# A two-helix minibinder for an archaeal HEPN domain

The target was a HEPN domain-containing protein from Archaea, or possibly one domain of it.

Target sequence: MRYEPKENALQRIKDAGEFIDSAEDNLAKGRFKAAIMNAGDAVIAANDAFTVFFIEEKASSDHSEAIAIHKKAGMKINENRLVILKDALDERHLYGYRPVQASKNTAEKDVANAKKFVKWVEEKIK

Starting minibinder, 64 residues: NDDDDEGGEDDEERRRLGARIDRVIDRLQPLLDEAFASGDPEAVEILESLIEAASDLLNAVMRR

In silico complex, binder last:
């Protein structure tokens, strides 16, 4: 885990929004694996924004660390999105490092979930 | 092998089922938020398990 000052959260949530835009473009063009990867990157950036904002910490690069630190930050507000975070990280891993094809339905679900997560973080760090 | 052209009616049934599962998740989430707010750790654990199971089901449906 790494210290990061709270004010960085605003840039990190903007980065998440950029990844959402990229995910939607790739989805519309039928690039389903790329859309899933962008959706995962959006969730990672938004999670960093969330944890940086509430506890000035972020995960280094480990999925289990990202989940643990999300839980820690969520205790500050008695609210979290652990399940959607875990799913997004698992989906990104499944499609990012293996020679498997992604369906349109899976990509649509992953992008929709990423949008929900980013919107939830945006609402919490206002 | 065109994912867009994959069995239209079966794909639409999967999408409809997926949408129903997603609505279940959406309905469970506010209950989890309330359980956290009220300090009910047993309810939190159960609701997290239900949401995780529904998410796993959604993934299984959408991968088909």

The site spanned a target loop from Asn78 to Arg81, the helix that followed it, and a second helical stretch from Asn105 to Lys116. The binder met this surface with two helices. All structures and outcomes described here were computed from modeled complexes, and none was measured. Each candidate was made from the current lead, the best design up to that point, and compared with it.

## The charged face of helix 1

The first candidate combined Asp4Asn, Arg15Trp and Asp22Val. The model suggested that these swaps greatly hindered recognition of the target, and it found no reliable bound arrangement. Binder Asp4, in a loop, had made no lasting contact. Arg15 had hydrogen-bonded to target Asn105 and formed a salt bridge with Glu108, while Asp22 had paired with target Lys116. Neither tryptophan nor valine can form a salt bridge, but the loss could not be assigned to any one swap.

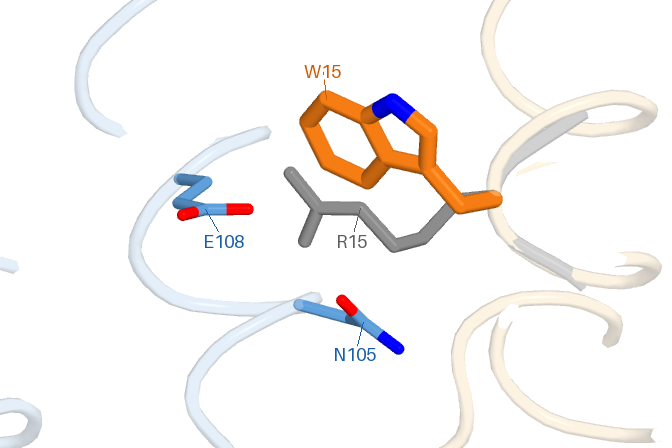
Arg15Trp overlaid on the lead's pose near target Asn105 and Glu108, with the old side chain gray, the new one orange and target residues blue. Only one of the repeated predictions is pictured each time, with dashes for its possible hydrogen bonds; the text follows the consensus of the predictions, so the two can differ.

## Facing the target loop

Asp33Asn left the design a weaker predicted binder. In helix 1, Asp33 had formed a salt bridge with target Arg81 while lying against the like-charged Glu79. Asparagine removed that repulsion and hydrogen-bonded to Glu79, but gave up the bridge. The pairing with Arg81 was apparently worth more than the relief.

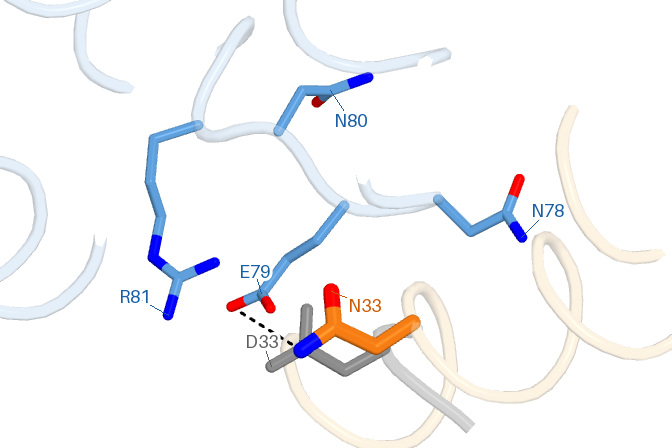
Asp33Asn beside target Glu79 and Arg81.

In the Phe36Tyr variant, the binder's computed hold on the target was weaker. Phe36, one turn further along helix 1, had rested against target Asn78 and Asn80. Tyrosine kept both contacts and added a hydrogen bond to Asn80, so the contacts alone did not explain the decline. The starting design remained the current lead.

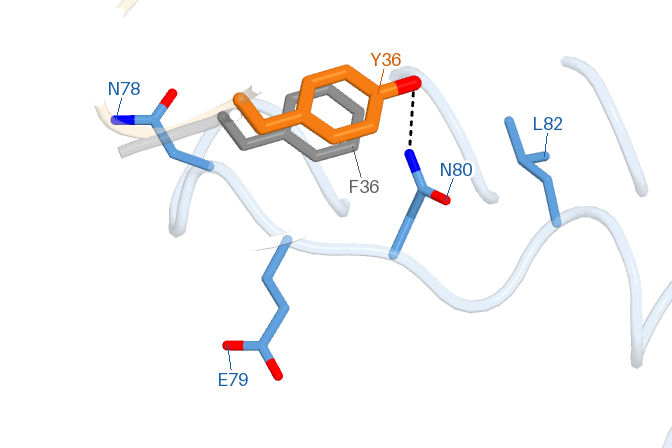
Phe36Tyr beside target Asn78 and Asn80.

## The middle of helix 2 and its surroundings

Modeling indicated that Ser55Met enhanced recognition of the target. The short serine in binder helix 2 had only grazed target Val83 and Asp87, whereas methionine lay against both and also reached Ile84. A longer, flexible, nonpolar side chain probably covered this partly hydrophobic patch more fully. This candidate became the current lead.

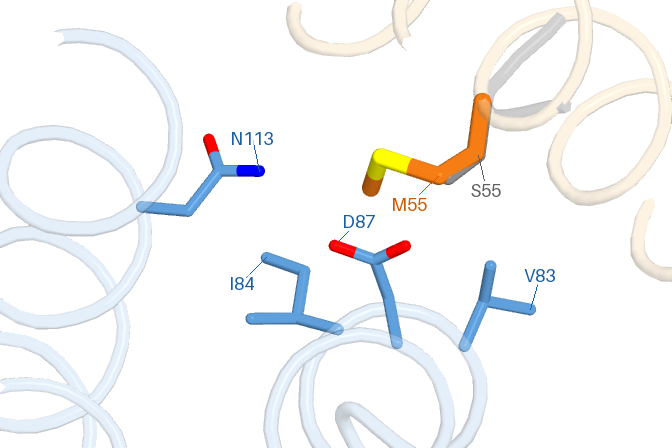
Ser55Met with target Val83, Ile84 and Asp87.

Together, Asp11Asn, Phe36Met and Glu48Leu made a much stronger predicted binder. In the lead, binder Asp11 had only brushed target Asn105, and asparagine now hydrogen-bonded to it. Met36 kept the contact with target Asn78 and exchanged Asn80 for Glu79. Glu48, in helix 2, had skimmed target Asn80, Leu82 and Val83, while its replacement settled against Leu82, a natural partner for another leucine. Each change was a plausible contributor, but none was tested alone. All three were carried forward with Met55.

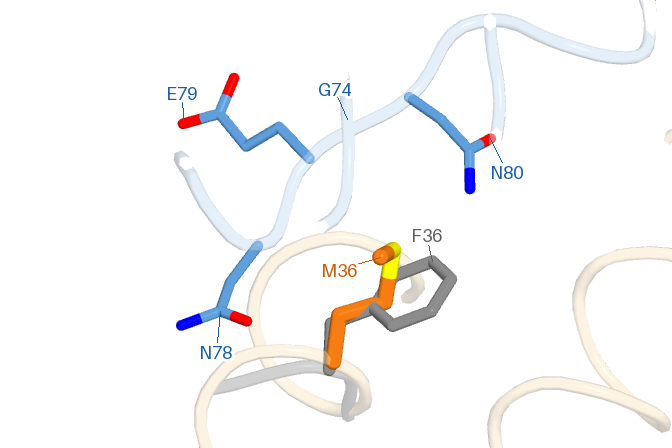
Phe36Met with target Asn78, Glu79 and Asn80.

## Loops on either side of the interface

With Met36Glu, the modeled hold on the target was far weaker, and no dependable complex emerged. Methionine had lain against target Asn78 and Glu79. Glutamate is similar in length, but it would bring a negative charge close to Glu79 and to the binder's own Asp33. Repulsion and the loss of nonpolar contact were the likely causes.

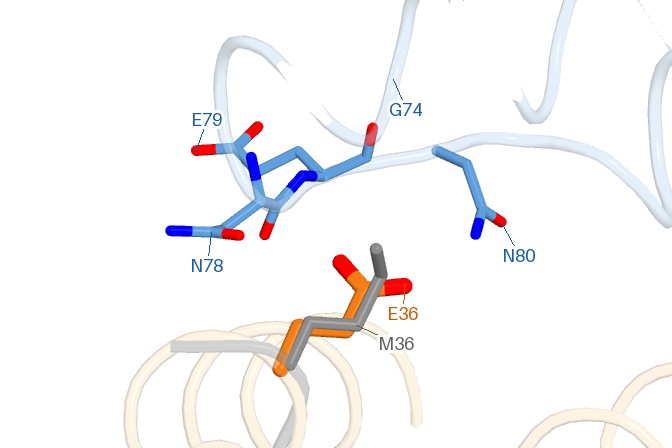
Met36Glu overlaid on the lead's pose near target Asn78 and Glu79.

The model suggested that Asp5Pro had essentially no effect on recognition. Neither residue made lasting contact with the target from the binder's N-terminal loop, which presumably explained why even a rigid proline was tolerated. The current lead was kept.

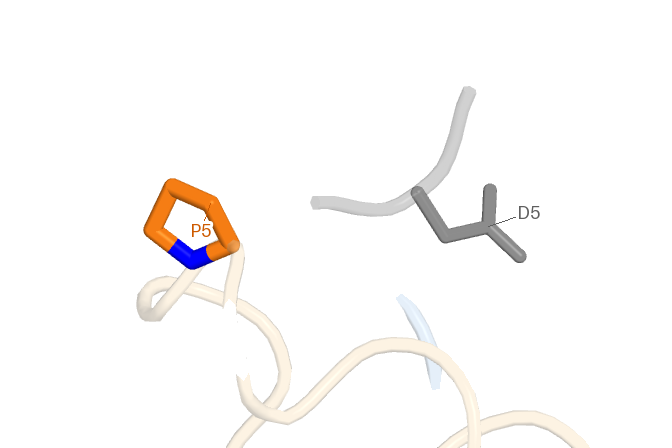
Asp5Pro, with the earlier binder overlaid on the new pose and no target residue close enough to draw.

## Along the binding face of helix 2

Ile51Tyr, Met55Tyr and Met62Gln left the design a far weaker predicted binder, with no trustworthy placement on the target. Binder Ile51 and Met55 had both covered target Val83, so two rigid aromatic rings may have crowded that spot. Met62 had lain against target Asn105 and Lys109, with backbone hydrogen bonds to Ser103 and Thr106. Glutamine has the same backbone but a more polar side chain. The three effects could not be separated.

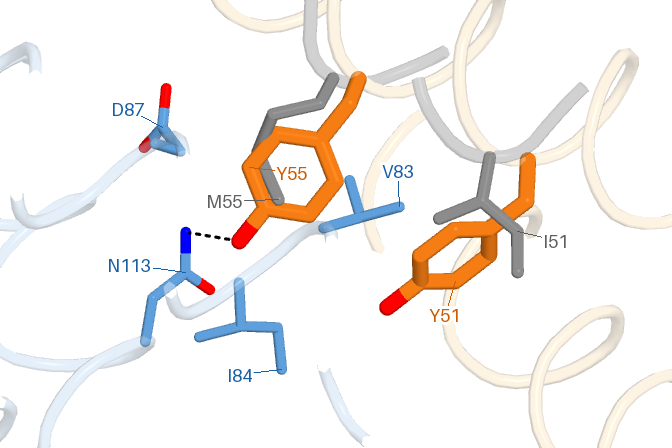
Met55Tyr and Ile51Tyr with target Val83, Ile84 and Asp87.

In the Leu48Trp variant, the predicted hold was weaker. Tryptophan contacted target Leu82 just as leucine had, and binder Met36 gained a contact with target Asn80. These contacts did not account for the decline, although the bulky indole may have fitted less comfortably than a compact leucine.

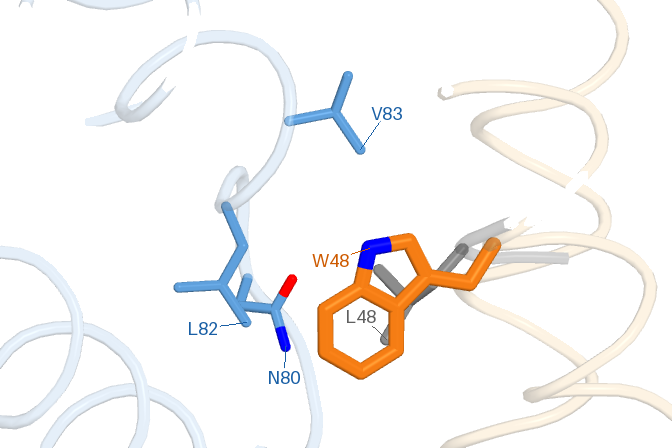
Leu48Trp with target Asn80, Leu82 and Val83.

## Polar contacts across helix 1

According to the model, Arg15Lys, Asp22Thr and Asp33Asn together hindered recognition. Binder Lys15 touched target Asn105 but lacked arginine's hydrogen bond and its bridge to Glu108. Thr22 only grazed target Lys116, and Asn33 stayed against Glu79 without pairing with Arg81. A new hydrogen bond from binder Gln29 to the backbone of target Asn80 evidently did not compensate. Since Asp33Asn had been unfavorable alone, this result established little about the other two swaps.

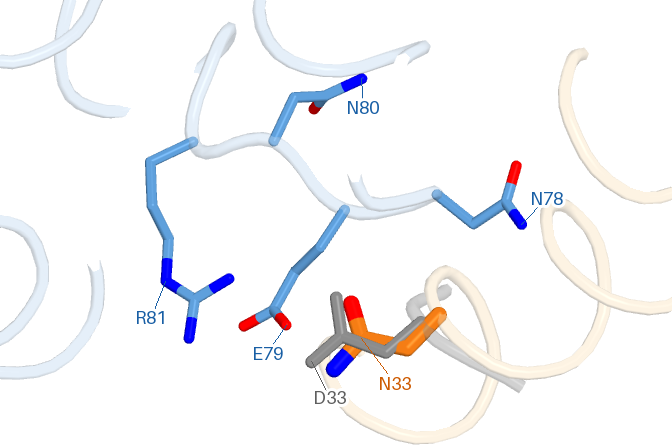
Asp33Asn with target Glu79, Asn80 and Arg81.

Asn11His, Asp33Lys and Ile51Val gave a much weaker predicted binder that could not be positioned with confidence. Lysine might have suited target Glu79, but it would put a positive charge beside Arg81, the former partner of Asp33. The other swaps altered the binder's hydrogen-bonding group at target Asn105 and shortened a side chain covering Val83. Charge reversal was a reasonable suspect, though it was not isolated.

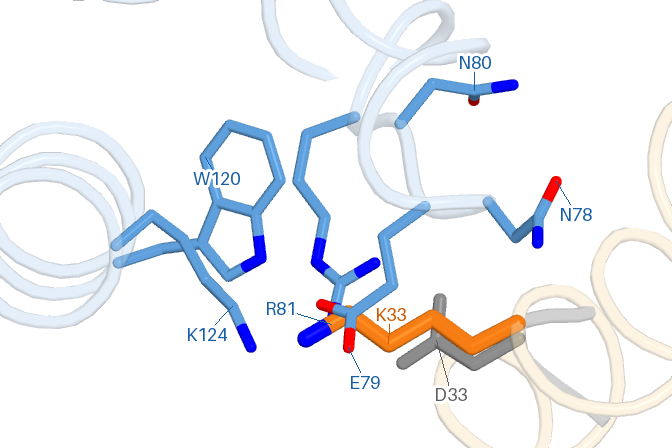
Asp33Lys overlaid on the lead's pose near target Glu79 and Arg81.

## Contacts at the two ends of the site

In the candidate carrying Met36Asn, Leu58Asp and Met62His, the computed hold was far weaker. Binder Asn36 kept target Asn78 but lost Glu79. Asp58 stayed against target Lys109, as leucine had, and added a salt bridge, while His62 reproduced methionine's contacts. Elsewhere, binder Asp22 lost its bridge to target Lys116, and binder Glu52 lost contact with Val83. The new ion pair apparently could not offset these losses and the replacement of three nonpolar side chains.

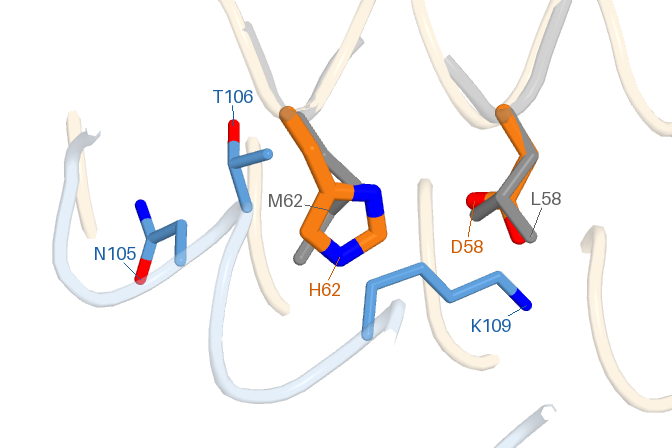
Met62His and Leu58Asp with target Asn105, Thr106 and Lys109.

The model suggested that Asp33Leu severely hindered recognition, and it produced no convincing complex. Leucine removed the like-charge contact with target Glu79 but offered nothing polar to either that residue or Arg81. Taken with the milder decline for asparagine, this implied that the position needed polarity and did best with a negative charge.

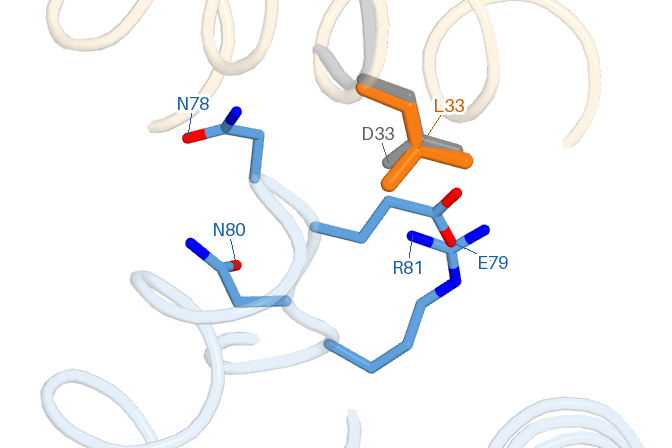
Asp33Leu overlaid on the lead's pose near target Glu79 and Arg81.

Asp33Tyr, Met55Tyr and Leu58Tyr left a far weaker predicted binder, again without a credible bound structure. Tyr33 could not supply the salt bridge to target Arg81. The other rings replaced aliphatic side chains that had fitted against target Val83, Ile84, Asp87 and Lys109. Crowding was possible, but losing Asp33 might have been enough by itself.

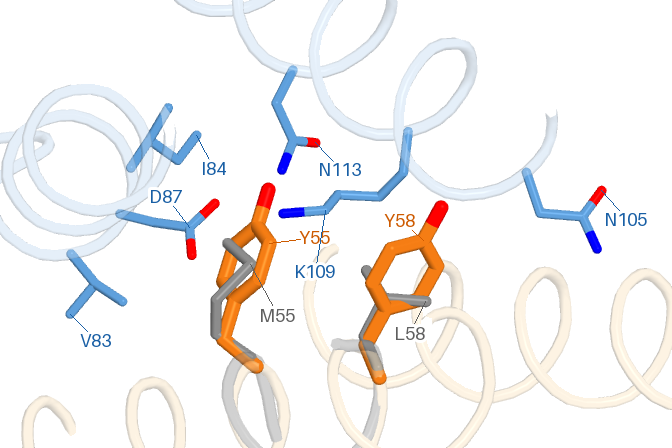
Met55Tyr and Leu58Tyr overlaid on the lead's pose near target Val83, Ile84, Asp87 and Lys109.

## Around target Arg81 and Ile84

With Gln29Glu, Ala53Arg and Met55Ser, the modeled hold was much weaker and the binder's placement was uncertain. Binder Gln29 had rested against target Arg81, so glutamate might have formed an ion pair there. Ala53, in helix 2, had made no lasting target contact. Restoring serine at position 55 undid an earlier gain and probably contributed, although the other swaps may also have mattered.

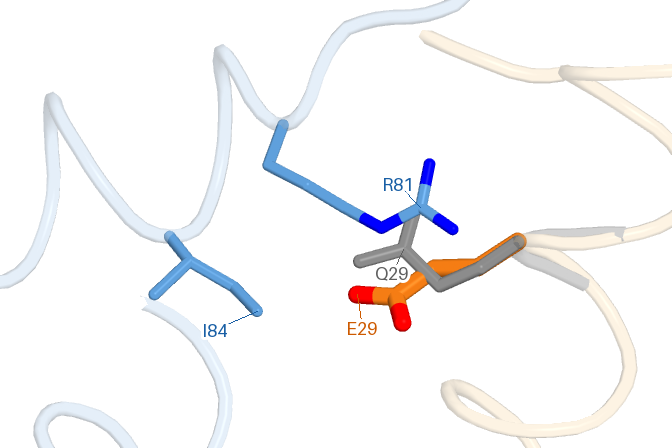
Gln29Glu overlaid on the lead's pose near target Arg81 and Ile84.

## The binder's N-terminal region

Modeling indicated that Asp5Asn left recognition about the same. Like aspartate and proline, asparagine had no persistent contact with the target, consistent with this loop position lying outside the interface. The swap was not carried forward.

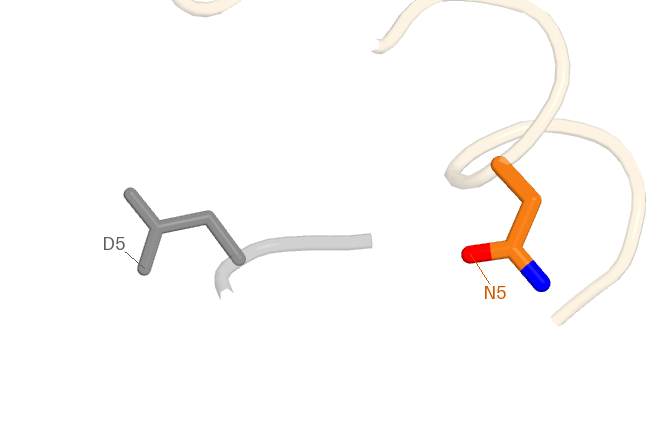
Asp5Asn, with the earlier binder overlaid on the new pose and no target residue close enough to draw.

Arg15Val left the design an about equally good predicted binder. Valine only brushed target Asn105, giving up arginine's hydrogen bond and its salt bridge with Glu108. Binder Met62 also lost its backbone hydrogen bond to target Thr106. These interactions apparently added little net benefit, perhaps because exposed polar groups are nearly as well satisfied by water. The current lead was kept.

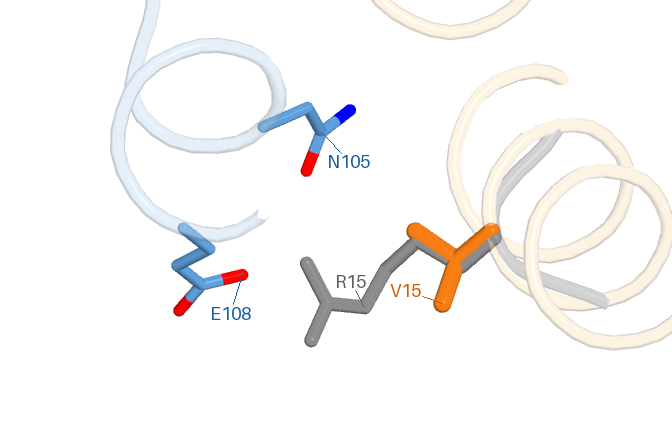
Arg15Val with target Asn105 and Glu108.

## What the target wanted from a binder

The best design carried Asp11Asn, Phe36Met, Glu48Leu and Ser55Met. It was predicted to bind far better than the starting design, and its interface was modeled with confidence.

Final sequence: NDDDDEGGEDNEERRRLGARIDRVIDRLQPLLDEAMASGDPEAVEILLSLIEAAMDLLNAVMRR

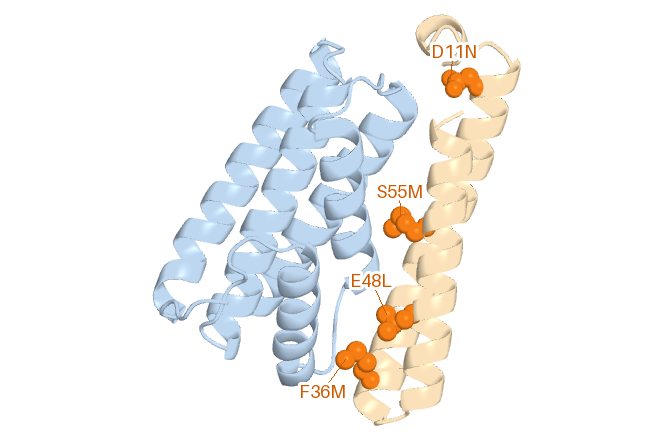
The final complex, with the target pale blue, the binder pale orange and side chains that differ from the start shown as orange spheres.

The predictions favored aliphatic side chains along helix 2. The clearest case was Met55, over target Val83, Ile84 and Asp87. Leu48 against target Leu82 was preferred to tryptophan, while binder Ile51, Leu58 and Met62 were changed only in combinations, all of which fared poorly. Binder Asn59 and Arg63 supplied untested polar links, the former to target Asp87 and Lys109 and the latter to Glu91.

In helix 1, the predictions favored Asp33 opposite target Arg81, despite the nearby Glu79, and a nonpolar side chain such as methionine at position 36. Binder Asn11 at target Asn105, and Asp22 and Asp26 at Lys116, belonged to the final interface, though their individual value was unresolved. Positions 5 and 15 tolerated the single swaps tried.

The changes to avoid, by these predictions, were removing the negative charge at position 33, placing one at 36, and crowding helix 2 with aromatic rings. An extra hydrogen bond or salt bridge was not in itself a sign of a better design.